# Minibinder design against ribosome maturation factor RimM

The target was ribosome maturation factor RimM from Cereibacter sphaeroides.

Target sequence: MTKTDRVCVGAIAGAFGVKGEVRLKSFCTEPTDIASYGPLSTEKGDRSFRVTLTRPVAGGLGARLSDVTTKEEADALRGVGLYVDRARLPSLGDDEFYHADLIGLEVRDTGGALLGRVHAVHNHGAGDILEIAGAVGREGLLLPFTRAVVPTVDLAAGRIVADPPEGLD

Starting binder sequence: MPYYLNAPLIVRWNRGQGENELGRPYTPEDMEELYAGVIAKIREELAQVEAFAREDPEAYREDIEHIRAVLARLERRLARARARRARREAQ

Predicted structure:
């Protein structure tokens, strides 16, 4: 199964305590939903974990993962992404994208100049905002994720086209 | 993925017709306010992570380093934009 058949829904942030409990970063809209999809796999699909939530923790969720029983095992998993098959997720509307599918997309302006790559998504209550890590020689920028500011999203080409507002160059 | 602690799984592409949520194009002032809002949110997240780091500093070290780097970059861009506007308004 390729990476495009699965969606990253969280990551292991490292050990929590000494008995193999981990801290999870959840990307789910409701953070605890990360435990509702059944077993989650690594990016390569070479491991799978059953997730049992234990408690909220700073910046995430405490959890136990199947077959992870020591702090050393838990720490070795730091940074490992956790994936679920797309078929197990709700269908997306035309104006919706999985967060993970936007990260890393090439960003060009309407004239074809390379601006950078999508680095992160922020939300402050008024809508989603893309943070662009600037290409060599360019500073990064924030783009409101609107059709006016981002007229094109082309996942197949790995690219978005932006028309950034003037005044912050 | 160290600094999108509150990022949504599903991201929404707003259907605005060349306009912001107020029905007009983004102005330089609107973009400065947007940057300021993102910076403020990141500062809140940093403060929360720093507070929890007392119990387990190693668990949060990389997160803190990354958040600080992003914040510094955004703050420099906003400060330069504000300085340019202030000079133009003083003329």
């Amino acid at each position: 199964m390729t990476k495009t058949d699965r969606v990253c829904v969280g990551a292991i942030a490292g050990a929590f305590g000494v008995k193999g409990e981990v801290r999870l970063k959840s990307f789910c809209t409701e953070p605890t939903d990360i435990a509702s999809y059944g077993p989650l796999s690594t990016e390569k699909g070479d491991r799978s974990f059953r997730v049992t939530l234990t408690r909220p923790v700073a910046g995430g969720l405490g959890a136990r993962l199947s077959d992870v029983t020591t702090k050393e095992e838990a720490d070795a998993l730091r940074g490992v992404g956790l994936y679920v098959d797309r078929a197990r997720l709700p269908s997306l509307g035309d104006d919706e994208f999985y967060h993970a599918d936007l990260i890393g997309l090439e960003v060009r302006d309407t004239g074809g100049a390379l601006l950078g790559r999508v680095h992160a998504v922020h939300n402050h209550g008024a809508g989603d905002i893309l943070e662009i890590a600037g290409a060599v020689g360019r500073e990064g920028l924030l783009l409101p994720f609107t059709r006016a500011v981002v007229p094109t999203v082309d996942l197949a080409a790995g690219r978005i086209v932006a028309d950034p507002p003037e005044g912050l160059d | 993925m160290p600094y999108y602690l509150n990022a949504p799984l599903i991201v929404r592409w707003n259907r605005g017709q060349g306009e912001n949520e107020l029905g007009r194009p983004y102005t330089p002032e609107d973009m400065e306010e947007l940057y300021a809002g993102v910076i403020a949110k990141i500062r809140e997240e940093l403060a929360q992570v720093e507070a929890f780091a007392r119990e387990d500093p190693e668990a949060y070290r990389e997160d803190i380093e990354h958040i600080r780097a992003v914040l510094a970059r955004l703050e420099r861009r906003l400060a330069r934009a504000r300085a340019r506007r202030a000079r133009r308004e003083a003329q």

All structures and binding changes were computed rather than measured, and reflect how a structure prediction model rated each variant's interface.

## The extended segment and neighbouring helices

The first mutant was Asn14Ser+Tyr60Phe. The binder's loop residue Asn14 had made backbone hydrogen bonds with target Phe145 and Arg147 and touched Thr146, while Tyr60, in its second helix, grazed target Arg23 and Ala58. Predicted binding was about unchanged, so the starting design remained the parent. Ser14 kept the backbone bonds, which apparently did not need asparagine, and Phe60 rested against target Arg23 and Gly59.

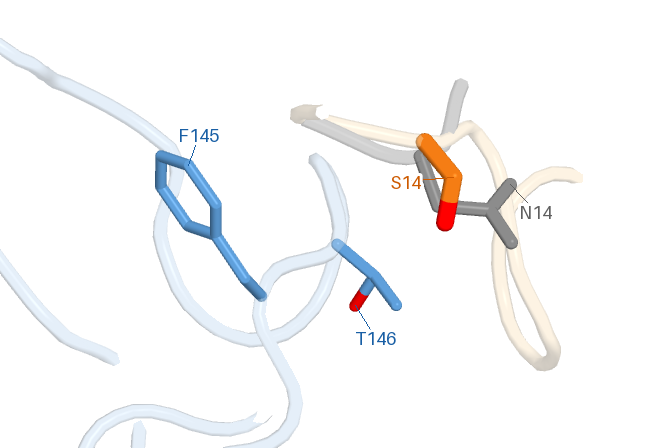
Asn14Ser beside target Phe145 and Thr146, with the old side chain gray, the new one orange and target residues blue. Each close-up shows one of several predicted models, with close polar atoms joined by dashes; the description keeps to bonds found in a majority of the models.

Gly37Thr+Val38Met altered the first helix, where Gly37 had brushed target His124 and Val38 lay against target His122 and His124. The prediction stayed level, and the parent was retained. Thr37 grazed target Ala126 and Met38 met target Ile129, possibly trading one packing contact for another of similar worth.

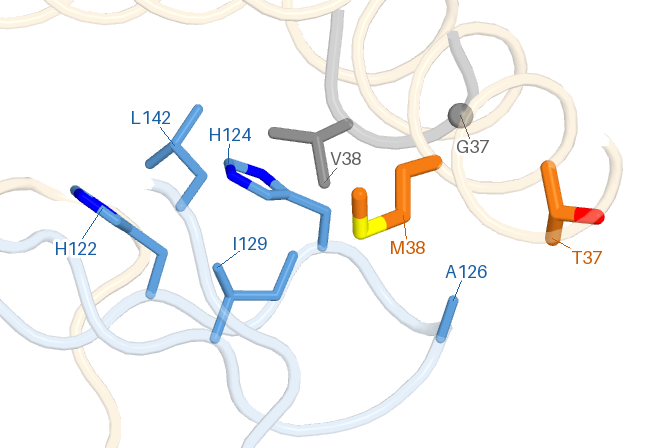
Val38Met and Gly37Thr near target His122, His124, Ala126 and Ile129.

Ala7Gly+Asn14Gly removed two loop side chains, the first lightly touching target His99 and Val121, the second resting on target Thr146. A predicted gain made this the new parent. Gly7 had no stable contact, Gly14 kept its backbone bonds, and binder Pro8 now met target Thr29. Glycine's flexibility may have helped the segment settle, though neither mutation was tested alone.

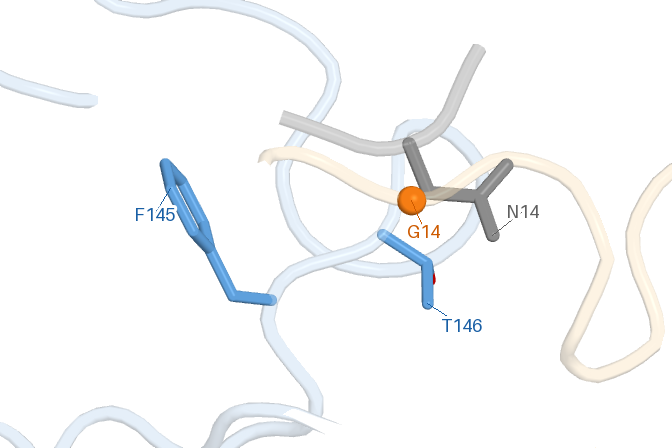
Asn14Gly beside target Phe145 and Thr146.

Next came Pro8Arg+Gly14Ser. Pro8 had touched target Thr29 and hydrogen-bonded through its backbone to target Asn123, while Gly14 offered only backbone bonds. The pair brought a predicted gain and was carried forward. Arg8 lay against target Asn123, and Ser14 added contact with target Thr146. Either could have helped, but other packing was lost, so the contacts gave no clear explanation.

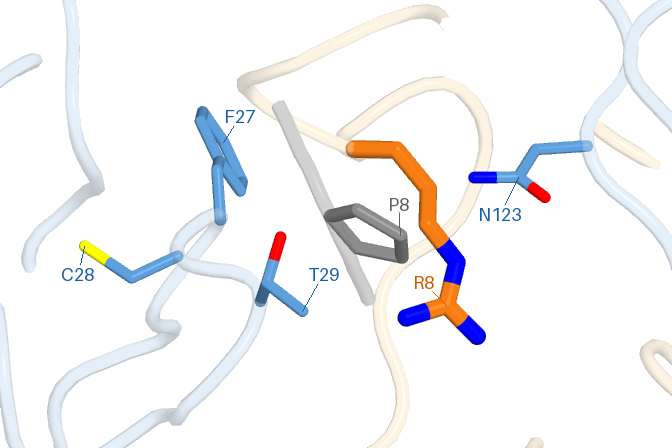
Pro8Arg near target Phe27, Cys28, Thr29 and Asn123.

Val11Leu+Arg84Asn changed the binder's strand and second helix. Val11 had paired with the backbone of target Phe97 and nestled among target His99, Leu102, Val121, Asp128 and Phe145; Arg84 formed salt bridges with target Glu139 and Asp169. The result was a predicted loss. Leu11 kept the same partners, while Asn84 hydrogen-bonded to the backbone of target Asp169. Crowding by the larger leucine or the missing charge pairs could have been responsible.

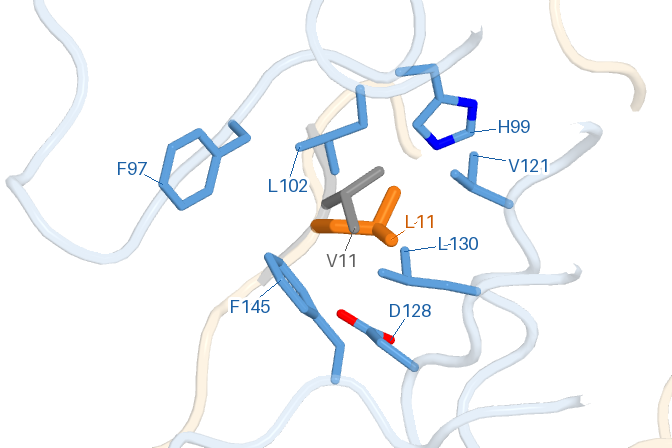
Val11Leu among target Phe97, His99, Leu102, Val121, Asp128 and Phe145.

In Ser14Asn+His66Tyr, the serine had lain along target Phe145 to Arg147, and the histidine, in the second helix, had no regular partner. This mutant was set aside after a predicted loss. Asn14 reproduced serine's contacts and Tyr66 skimmed target Ala120. Those local contacts did not explain the result, although elsewhere binder Val11 lost touch with target Leu102.

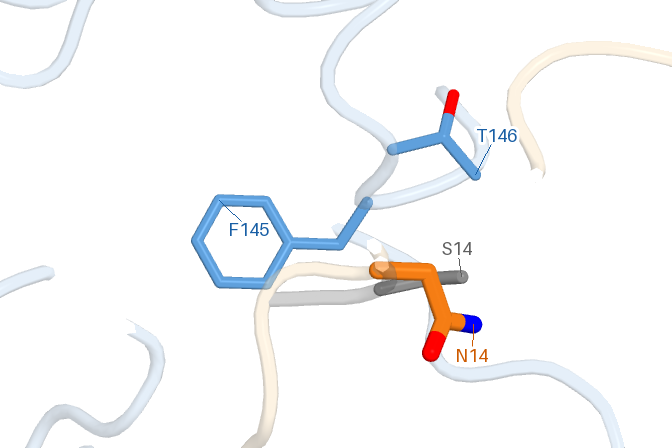
Ser14Asn next to target Phe145 and Thr146.

Ile10Ala+Trp13Glu replaced two hydrophobic residues in and just beyond the strand. Ile10 had covered target Leu92, Glu96 and Tyr98, while Trp13 occupied a site including target Phe97, Phe145, Pro151 and Val153. A predicted loss followed. The binder shifted, with Ala10 taking over Val11's backbone bond to target Phe97 and Glu13 bonding to the backbone of target Phe145 and Arg147. This slippage suggested that the original side chains had helped hold the strand in register.

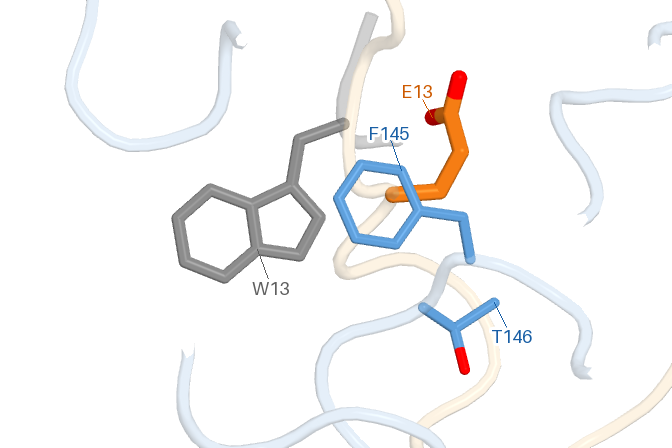
Trp13Glu near target Phe145 and Thr146, with the parent overlaid on the mutant's pose.

## The helical faces and flanking loops

Gln17Arg+Tyr60Phe+His66Tyr+Ala81Arg mainly altered the second helix. Gln17 and His66 had lacked stable contacts, Tyr60 touched target Arg23 and Lys25 and hydrogen-bonded to the target's Ala58 backbone, and Ala81 met target Leu168. The combination gave a predicted gain and became the parent. Phe60 lay against target Arg23, Lys25 and Gly59, while the other new residues made glancing contact at most. The added arginines may have suited the target's acidic surfaces, but no single mutation could be credited.

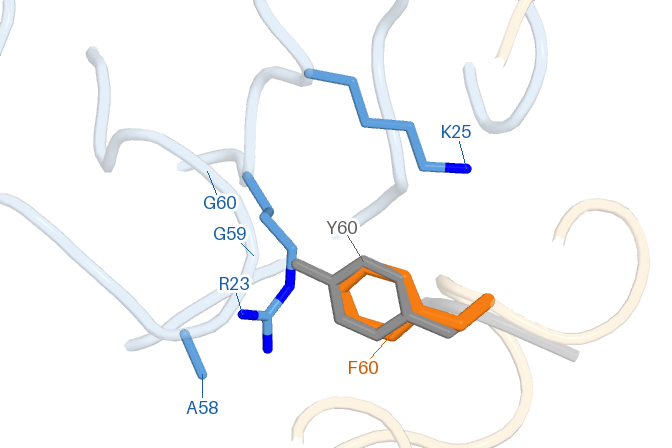
Tyr60Phe beside target Arg23, Lys25, Ala58 and Gly59.

Tyr35Phe+Lys41His+Ile42His+Arg84Ser spanned both helices. Tyr35 had hydrogen-bonded to the backbone of target Leu142, Lys41 leaned on target His124, Ile42 grazed target His122, and Arg84 paired with target Glu139. The model returned a predicted loss. Phe35 kept its packing without the hydrogen bond, and Ser84 had no lasting contact. These subtractions may have outweighed His41's contacts with target Asn123 and His124 and His42's new bond to target His122.

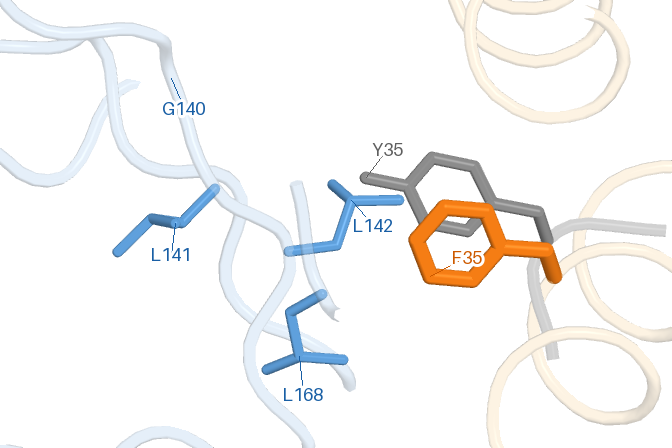
Tyr35Phe near target Gly140, Leu141, Leu142 and Leu168.

The next mutant was Gly7Tyr+Leu9Pro+Phe60His+Arg77Leu. Gly7 and Leu9 had both bonded to the backbone of target Phe27, with Leu9 tucked against target Val9, Phe27, Cys28 and Tyr98. Phe60 had covered target Arg23, Lys25 and Gly59, and Arg77 paired with target Glu131. There was a slight predicted loss. Both Phe27 backbone bonds and the salt bridge disappeared, and His60 kept only target Gly59. Packing of Tyr7 against target Phe27 and His99 perhaps compensated in part.

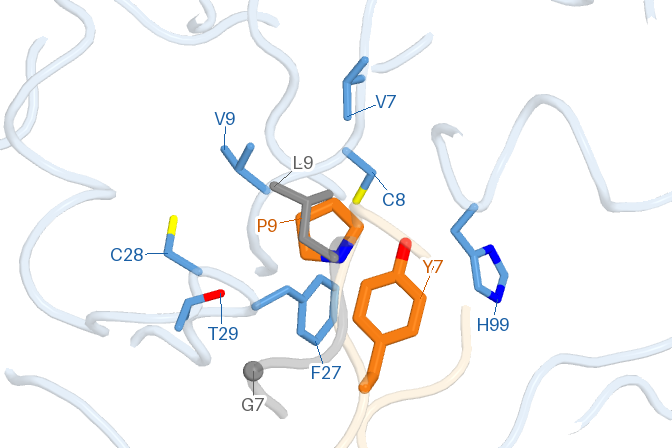
Leu9Pro and Gly7Tyr near target Val9, Phe27, Cys28 and His99.

Gly7Tyr+Lys41Leu changed the glycine bonded to target Phe27 and the lysine resting on target His124. The predicted loss was large. Both new side chains touched those same partners, but position 7 lost its backbone bond, and binder Asp56 lost its salt bridge to target Arg23. Since the preceding mutant also carried Tyr7 and suffered little, Leu41 or the combination seemed the likelier cause.

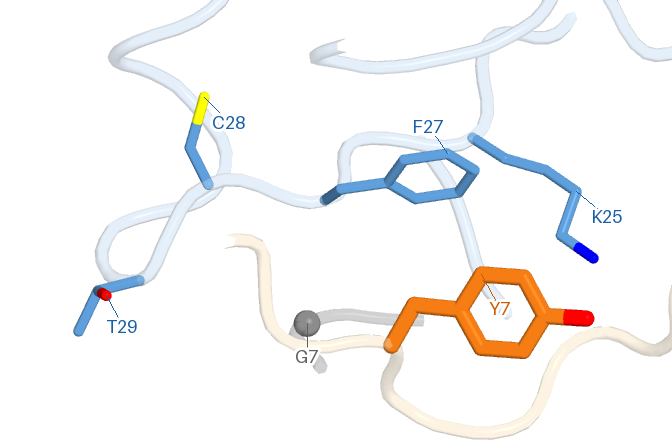
Gly7Tyr beside target Lys25, Phe27, Cys28 and Thr29.

Val11Gln+Arg12Leu+Gly18Leu+Leu34Tyr reached from the strand into the first helix. Val11 had filled the site around target Leu102, Arg12 formed salt bridges with target Asp95 and Glu96, Gly18 brushed target Ala148, and Leu34 met target Ile129 and Pro144. A large predicted loss resulted. The binder was repositioned, with Gln11 and Leu12 at target Ala100, Leu18 against target Phe145 and Tyr34 reaching target Asp128. Putting a polar group at a hydrophobic site while removing a complementary charge plausibly undid the original strand pairing.

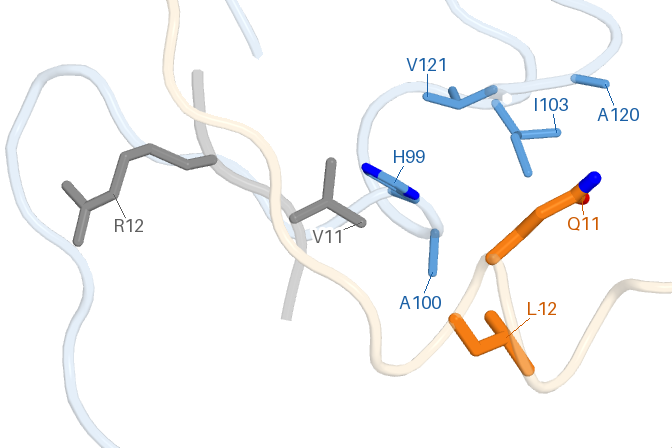
Val11Gln and Arg12Leu near target His99, Ala100, Ile103 and Ala120, with the parent overlaid on the mutant's pose.

In Gly7Ala+Gly18Leu+Tyr26Leu+Lys41Phe, the glycines had bonded to target Phe27 and grazed target Ala148, respectively. Loop residue Tyr26 had lain on target Pro144 and Pro165, and Lys41 on target His124. This produced a large predicted loss. The model could not place the binder reliably, so there were no new contacts to interpret. Every mutant replacing Lys41 had now fared worse, although always alongside other mutations.

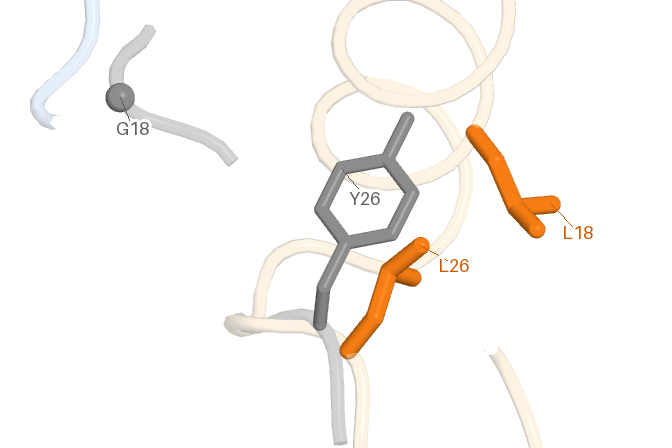
Tyr26Leu and Gly18Leu, with the parent overlaid on the mutant's pose.

## The patch around target Arg23 and Lys25

Leu5Phe+Phe52Asp exchanged a loop leucine touching target His99 and a first-helix phenylalanine touching target Ala58 and Gly59. Predicted binding held steady, and the parent stayed. Phe5 moved to target Lys25, while Asp52 kept both neighbours and hydrogen-bonded to the backbone of target Gly59. An aromatic ring therefore seemed dispensable at position 52.

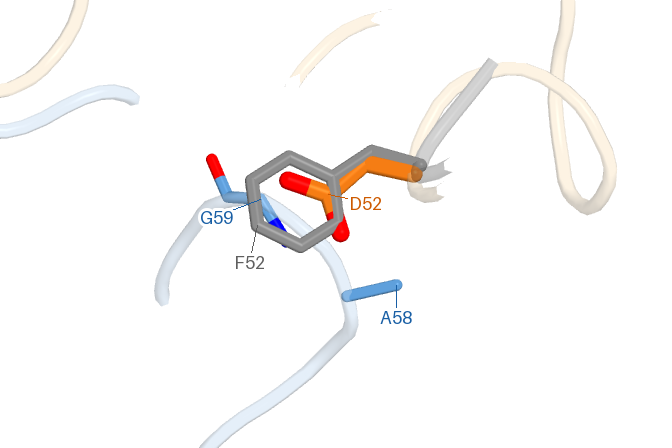
Phe52Asp beside target Ala58 and Gly59.

Leu5Tyr+Phe60Lys changed the same leucine at target His99, together with the ring lying on target Arg23, Lys25 and Gly59. The outcome was a large predicted loss. Tyr5 met target Lys25, much as the tolerated Phe5 had, while Lys60 sat close to target Arg23 and Arg78. Repulsion between these positive charges was the more plausible explanation.

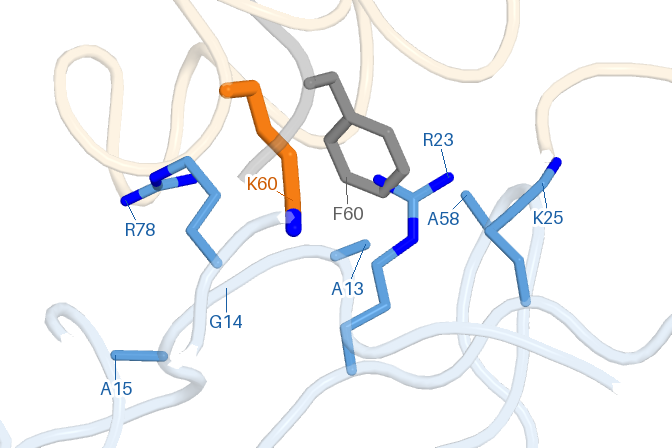
Phe60Lys near target Arg23, Lys25, Ala58 and Arg78.

## The strand's flanks and the acidic patches

Leu9Ala+Ser14Glu+Tyr26Leu+Arg84His involved separate sites. Leu9 had sat between target Val9, Phe27, Cys28 and Tyr98, Ser14 against target Thr146, Tyr26 on target Pro144 and Pro165, and Arg84 opposite target Glu139. Together the mutations caused a large predicted loss. Ala9 and Glu14 made only backbone bonds, Leu26 retained only target Pro165, and His84 scarcely reached target Asp169. The damage was probably cumulative, since the earlier Pro9 mutant had shed much of Leu9's packing at slight cost.

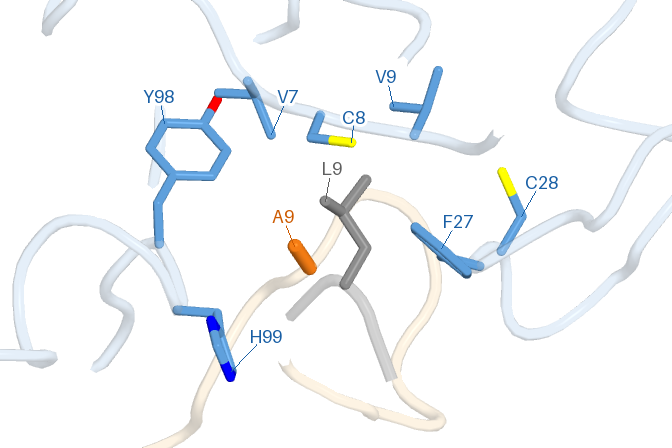
Leu9Ala among target Val9, Phe27, Cys28, Tyr98 and His99.

Arg12Trp+Ser14Glu+Arg73Tyr+Arg77Lys followed. Arg12 had paired with target Asp95 and Glu96, Ser14 touched target Thr146, and Arg73 and Arg77 formed salt bridges with target Glu131. The mutant showed a large predicted loss. In a shifted pose, Trp12 merely lay against its acidic partners, Glu14 kept serine's contacts, Tyr73 bonded to the backbone of target Gly140, and Lys77 paired with target Glu139. Poorer charge complementarity was a likely cause.

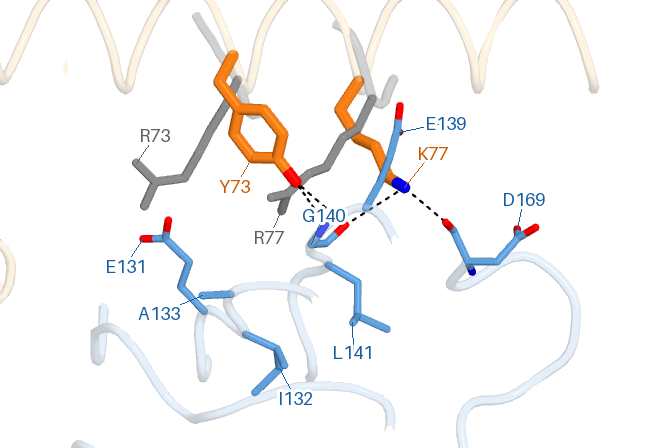
Arg77Lys and Arg73Tyr near target Glu131, Glu139, Gly140 and Asp169, with the parent overlaid on the mutant's pose.

In Gly7Lys+Arg8Pro+Ser14Pro+Ile42Thr, Gly7 and Arg8 had made backbone bonds with target Phe27, Ser14 with target Phe145 and Arg147, and Ile42 had skimmed target His122. No appreciable change was predicted, and the mutations were not kept. Lys7 and Pro8 both touched target His99, Pro14 retained the bond to target Arg147, and Thr42 had no stable partner. New loop packing may have offset the missing backbone bonds.

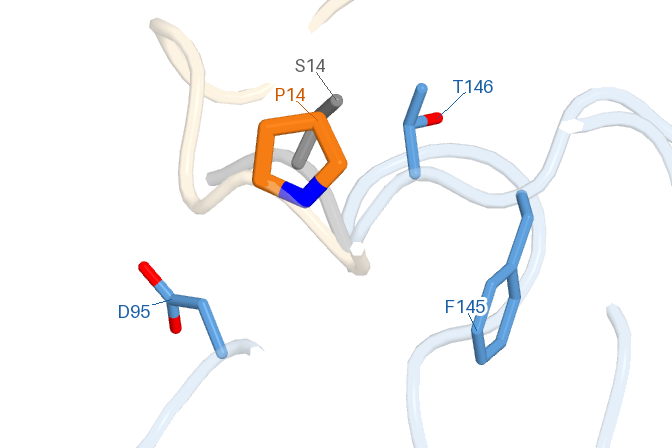
Ser14Pro near target Asp95, Phe145 and Thr146.

## The interface as a whole

The best design was the parent established by the eighth mutant. Relative to the start it carried Ala7Gly+Pro8Arg+Asn14Ser+Gln17Arg+Tyr60Phe+His66Tyr+Ala81Arg, with a large predicted gain and a confidently modelled interface.

Final binder sequence: MPYYLNGRLIVRWSRGRGENELGRPYTPEDMEELYAGVIAKIREELAQVEAFAREDPEAFREDIEYIRAVLARLERRLARRRARRARREAQ

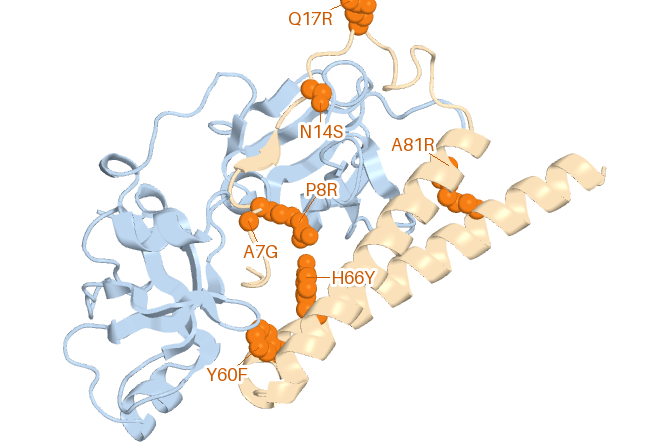
The final complex, with the target pale blue, the binder pale orange and side chains that differ from the start as orange spheres.

Because mutations always came in groups, preferences at single positions remained inferences. The predictions favored an extended segment paired with the target's backbone around Phe97 and His99, anchored by hydrophobic binder residues Leu9, Ile10, Val11 and Trp13, with Arg12 facing target Asp95 and Glu96. Binder positions 7, 8 and 14 accepted several side chains, although mutants containing Tyr7 or Glu14 always showed predicted losses.

Around that segment, the favored designs kept binder Tyr26 on the target's prolines, Leu34 on target Ile129, Tyr35's hydroxyl at the backbone of target Leu142, and Lys41 against target His124. They placed an uncharged aromatic ring at binder position 60 and arginines at 73, 77, 80 and 84, opposite target Glu131 and Glu139. The predictions argued against shrinking the hydrophobic anchors or making them polar, stripping positive charge from positions facing the acidic patches, and adding it beside target Arg23 and Arg78.